User: The target is the toxin RelG from Cyanobacteriota.

Target sequence: MDYSIKISKSVQKQIDNLPNPIKSRILEKIKDLSIEPRPSGVVELKNSDYEYRLPVGDYRVRYEIDDPKQAILILQCKHRKDVYR

Starting minibinder: MSDKELGKEIAKILDKKVKENPLYDSKEASKAGKEVAKEASKKFNVNLSYKVHDVIIKGEELFMFLIFLPEEDGETSTMFMIEAPIAKRPGQ

Predicted complex (target, then binder):
């Protein structure tokens, strides 16, 4: 049973600005979340409402899982050096 | 219509087009994506935008990501990601 993937216009821009091949890799990993929302290697963020961080190379995809609605919201896609910006 | 139903219908339209005309490169994949977005938009009274992404390799097969997004006024929209196979031209 597949989860829906939701994305904001700001995150669309973040992804669009990524260089290949990392953009392709990130998109593939995001698609995989629809099948397995908690893949191995994700980090559950403490003090957050079910937020996770998925490492992809030097980038981090932050997302939120809504299990009752079977939906994933992509919150951020940034280089790890930019996480505090 | 639910997001899951719309996603299935988009995939069906794409699958039919690919069966009729195999995609041999990214240019053909982009054309198919434009046609699918237009057809689905009319059929289901939605406004789909589409983006074509670079070729990906899975084992010995090549795929192209096609991404469809409903244009909505809210902050988020459902992202439909469909992989389309890239066929090898006859004679190889």

Model: All structures and binding effects here are computed predictions, not laboratory measurements.

User: The first round swaps I67->H and L69->Q in the binder's second strand, where I67 rests on target L27 and L69 on target Q12. Does that raise, lower or preserve predicted binding?

Model: It lowers predicted binding. Both new residues only graze target Q12, and position 67 leaves L27. Polar side chains probably cover this patch less well.

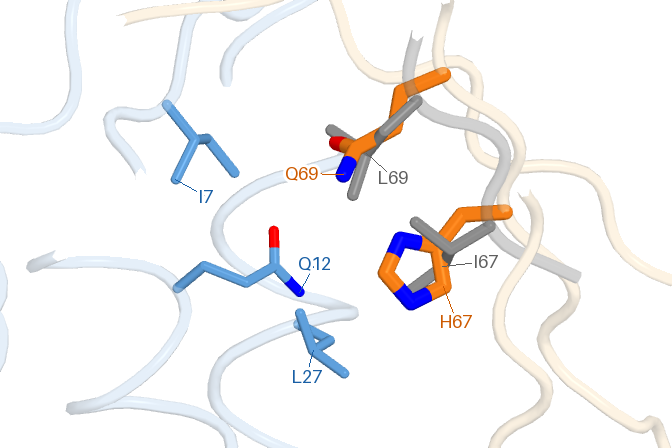
Binder swaps I67->H and L69->Q near target I7, Q12 and L27, with old side chains gray, new ones orange and target residues blue. Here and below, any dashes link polar atoms that lie close in one sampled model; the text follows the consensus of the predictions, so the two can differ.

User: Next come H53->Y and L69->I. H53, in the first strand, lies against target K23 and L27, and L69 against Q12. Is weaker binding predicted?

Model: No, better binding is predicted, and this becomes the baseline. Y53 keeps those contacts and hydrogen-bonds to target D16, while I69 stays on Q12. Binder E71 gains a salt bridge to target K9. Tyrosine's ring and hydroxyl plausibly suit this partly greasy, partly charged site, though either swap could be responsible.

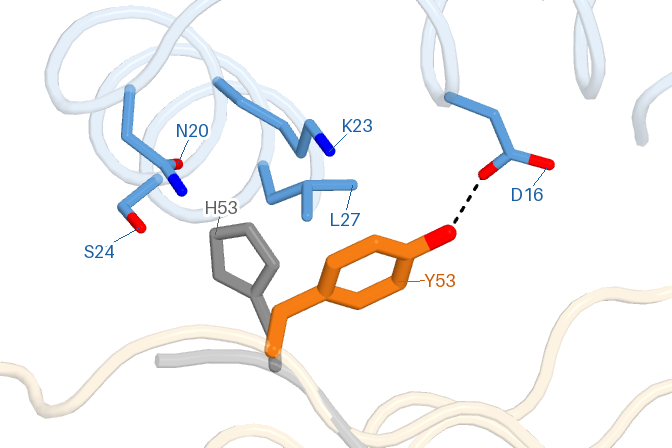
H53->Y beside target D16, K23 and L27.

User: Are F65->I and I69->F predicted to make a weaker binder? F65, in the second strand, covers target L27, E28 and K31, and I69 meets Q12.

Model: Yes, weaker in the prediction. F69 still meets target Q12, but I65 touches S24 instead of the ring's former partners, and binder E71 loses its salt bridge. Reduced coverage of the target helix may contribute.

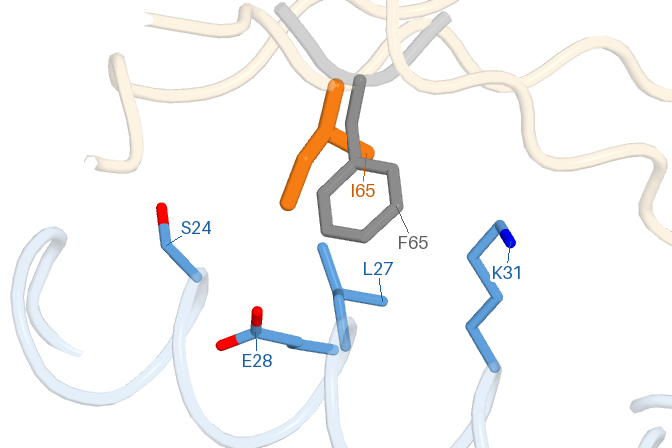
F65->I near target S24, L27, E28 and K31.

User: Tell me whether K4->L with F65->K is modelled to bind better or worse than the baseline. K4, in the first helix, has no lasting target contact, while F65 spans target L27, E28 and K31.

Model: Worse, as modelled. L4 makes no lasting contact either, and K65 retains only target L27. Lysine seems to replace the ring incompletely, forming no salt bridge with E28.

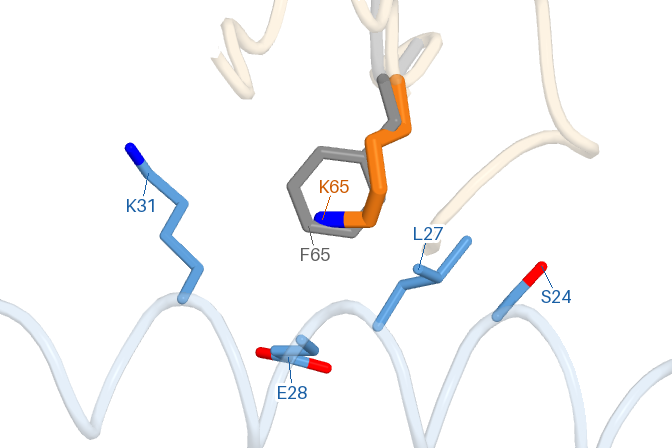
F65->K alongside target S24, L27, E28 and K31.

User: In the third strand, T78 hydrogen-bonds to target K6, and M81 sits against target L27 and K31. Is T78->S with M81->D an upgrade or a downgrade?

Model: A large predicted downgrade. The binder has no reliable placement, so new contacts cannot be read. A short, charged aspartate is probably a poor match for the greasy surface that methionine covers.

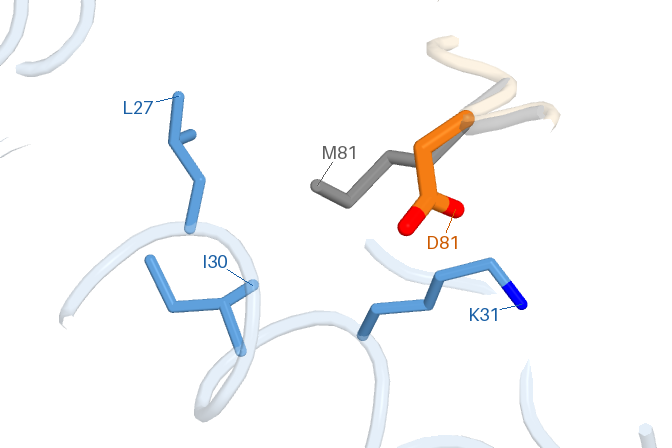
M81->D near target L27, I30 and K31, with the variant overlaid on the earlier design's pose.

User: F65 and M81 both touch target L27 and K31, and F65 also reaches E28. Do F65->Y and M81->R raise, lower or preserve computed binding?

Model: They lower predicted binding sharply, again leaving the pose uncertain. Position 81 may tolerate neither charge, although the tyrosine could share the blame.

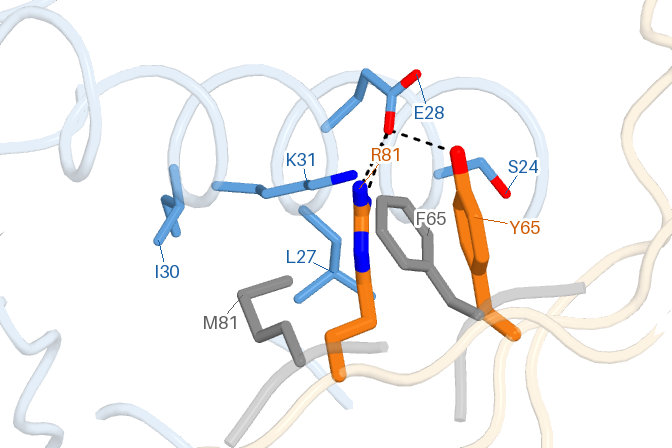
F65->Y and M81->R near target S24, L27, E28, I30 and K31.

User: Is weaker binding expected from I69->E and E75->L? I69 contacts target Q12, and the loop residue E75 brushes target I7, S8 and K9.

Model: Yes, much weaker binding is predicted. E69 only skims target K9 and Q12, L75 skims S8 and K9, and binder E71 loses its salt bridge. Giving up snug nonpolar contact for an unpaired charge may account for some of the drop.

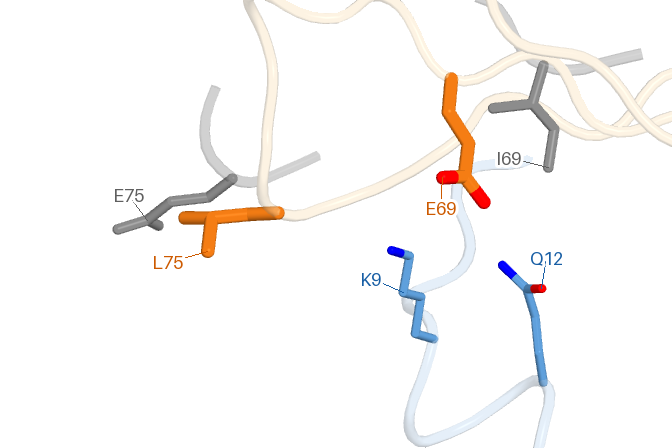
I69->E and E75->L near target K9 and Q12, with the old binder overlaid on the new pose.

User: Is F65->R with T76->W expected to weaken the binder? F65 lies across target L27, E28 and K31, and the loop residue T76 against target I7, S8 and L73.

Model: No, it is predicted to be equivalent, and the baseline stays. R65 keeps target L27 and forms a salt bridge with E28. W76 adds target K6, I74 and L75, while binder D54 loses target N20. Gains and losses may cancel, so a wider footprint need not help.

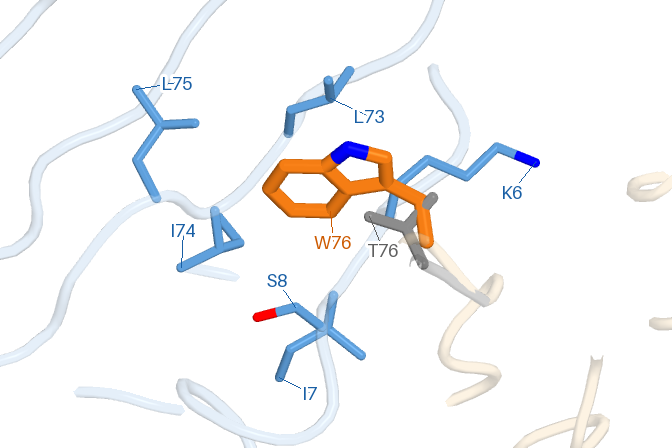
T76->W among target K6, I7, S8, L73, I74 and L75.

User: K51, in the first strand, forms a salt bridge with target D16, and M81 leans on target L27 and K31. Is modelled binding better or worse with K51->L and M81->Q?

Model: Far worse, by prediction. Q81 keeps those contacts and adds hydrogen bonds involving the backbone. But L51 hardly reaches target D16, and binder Y53 loses its hydrogen bond there. Leaving that acid without partners could be costly, as could extra polarity at 81.

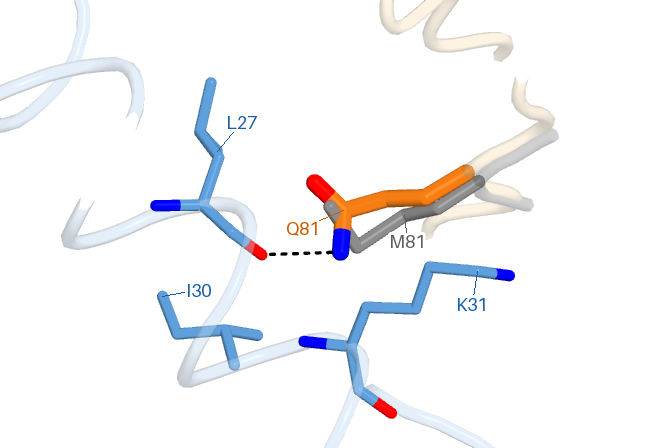
M81->Q beside target L27, I30 and K31.

User: Is I56->L with I67->Y an upgrade or a downgrade? I56, in the first strand, grazes target E28, and I67 rests on target L27.

Model: A predicted downgrade. L56 settles against target E28, and Y67 keeps L27 while hydrogen-bonding to D16. Binder E71 loses its salt bridge, but the otherwise promising contacts do not clearly explain the decline.

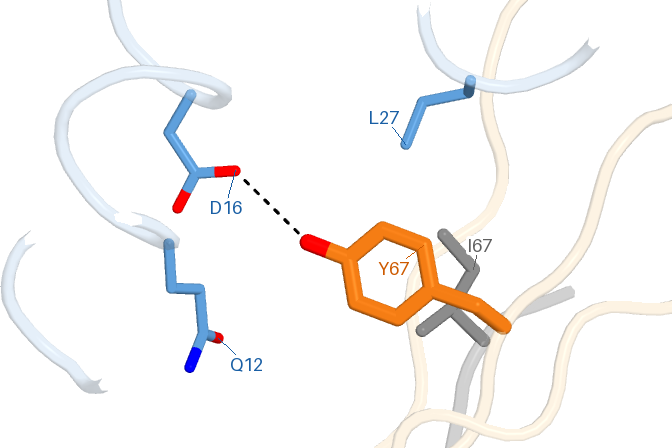
I67->Y near target Q12, D16 and L27.

User: Y53 hydrogen-bonds to target D16 and lies against K23 and L27, while the backbone of S77 pairs with target I7. Do Y53->N and S77->I raise, lower or preserve predicted binding?

Model: They lower it in the prediction. I77 keeps the backbone pairing and adds side-chain contact with target I7, K9 and Q12. N53 holds only L27, and binder I69 leaves target Q12. Asparagine is probably too short to do tyrosine's job.

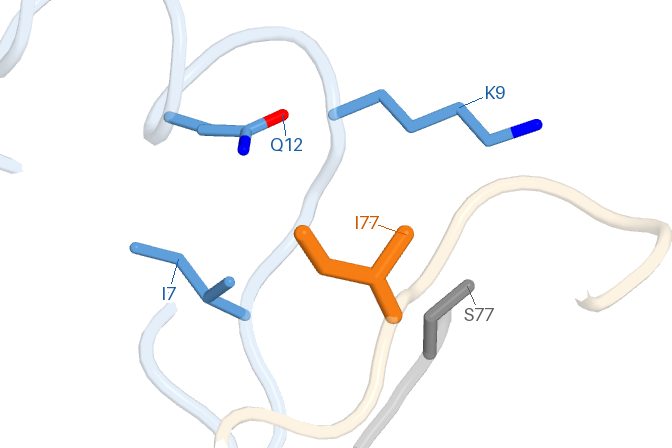
S77->I next to target I7, K9 and Q12.

User: Is weaker binding predicted with E75->Q and M79->I? E75 lightly touches target I7, S8 and K9. M79 pairs with the backbone of target I5 and rests on I7.

Model: No, comparable binding is expected, so the baseline holds. Q75 stays peripheral. I79 preserves methionine's contacts and also leans on target I5, though binder I69 loses target Q12. Either hydrophobic side chain seems adequate at 79.

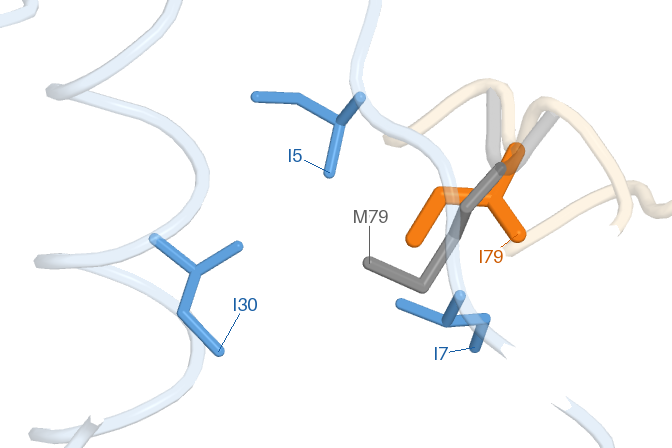
M79->I near target I5, I7 and I30.

User: D54, in the first strand, hydrogen-bonds to target N20 and S24, and T76 nestles against target I7, S8 and L73. Are D54->E and T76->E expected to make a weaker binder?

Model: No, a much stronger one is predicted, and it becomes the baseline. Yet E54 only brushes target N20 and S24, and E76 retains just L73. Elsewhere, binder Y53 presses against target D16, binder V55 meets target S24, and binder I56 gains a backbone hydrogen bond with S24. Binder F65 loses its hold on the helix. The benefit may come from the strands reseating, and neither swap can be credited alone.

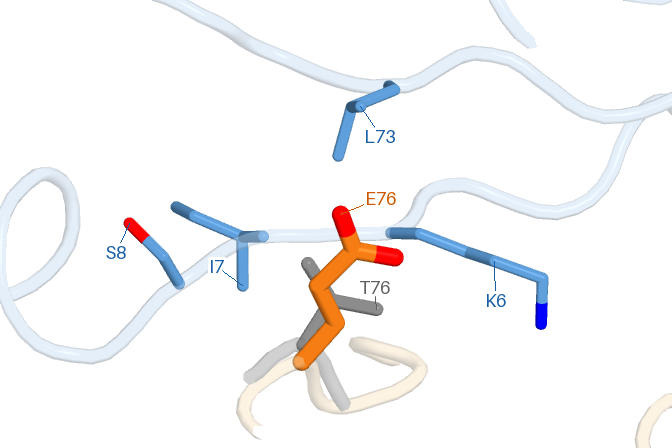
T76->E near target K6, I7, S8 and L73.

User: The loop residue E71 now forms a salt bridge with target K6, and E83, in the third strand, touches target K31. Is computed binding better or worse with E71->M and E83->K?

Model: Neither; predicted binding is about equal, and the swaps are not kept. M71 rests on target K6 and K83 on K31. Contact along the lysines' hydrocarbon stems may suffice, whatever the charge.

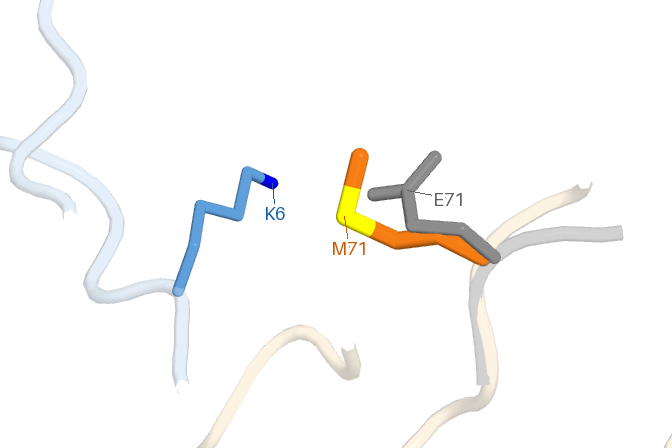
E71->M beside target K6.

User: E60, in the second strand, makes no steady target contact, and E71 pairs with target K6. Is E60->K with E71->D an upgrade or a downgrade?

Model: A sideways move in the prediction, leaving the baseline unchanged. Neither new residue engages the target consistently. Aspartate is presumably too short to reach target K6, and that salt bridge looks dispensable.

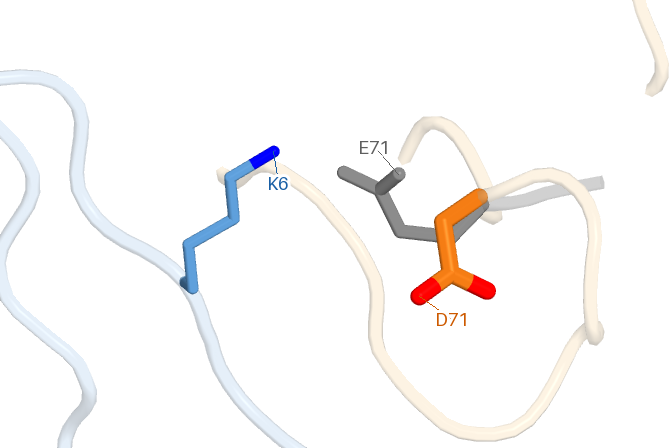
E71->D near target K6.

User: E54 brushes target N20 and S24, and I56 has its backbone hydrogen bond with S24. Do E54->D and I56->F raise, lower or preserve modelled binding?

Model: They lower predicted binding greatly. D54 only grazes target S24, and F56 has no steady contact. Binder V55 and I57 leave the target helix, while binder F65 and I67 return to it. This suggests the reseating is partly undone, whether by the shorter acid, the bulky ring or both.

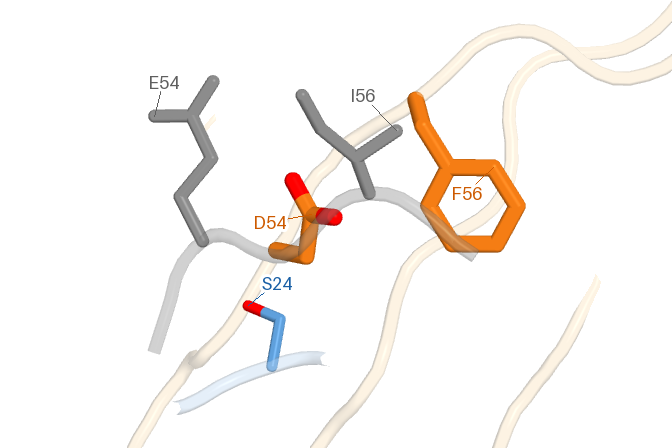
E54->D and I56->F near target S24.

User: Which design is best overall, and what does this target want?

Model: The best carries H53->Y, L69->I, D54->E and T76->E. It is predicted to bind far better than the start, with a confidently modelled interface.

Final sequence: MSDKELGKEIAKILDKKVKENPLYDSKEASKAGKEVAKEASKKFNVNLSYKVYEVIIKGEELFMFLIFIPEEDGEESTMFMIEAPIAKRPGQ

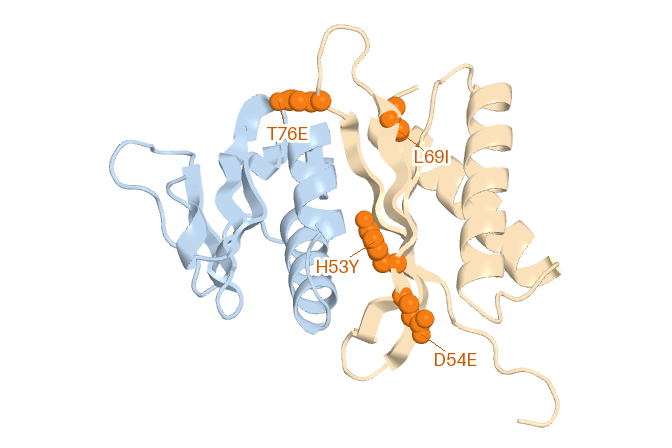
The whole final complex, with the target pale blue, the binder pale orange and side chains that differ from the start as orange spheres.

The predictions favor a binder strand that pairs with target I5 and I7 through the backbones of M79 and S77, with methionine or isoleucine at 79. They also favor nonpolar coverage: binder M81 on target L27, I30 and K31, and, in the final pose, binder L66 on target L27 and binder F68 on target I7 and Q12.

Target D16 appears best served by a positive charge at binder position 51 and tyrosine at 53. Binder V55, I56 and I57 should stay close to target S24 and E28, an arrangement that arrives with the glutamates at 54 and 76. Charge seems to matter little at binder positions 60, 71 and 83.

Although swaps are only ever tested in pairs, the predictions argue against polar or charged residues at binder positions 69 and 81, removing the partners of target D16, and combining aspartate at 54 with phenylalanine at 56.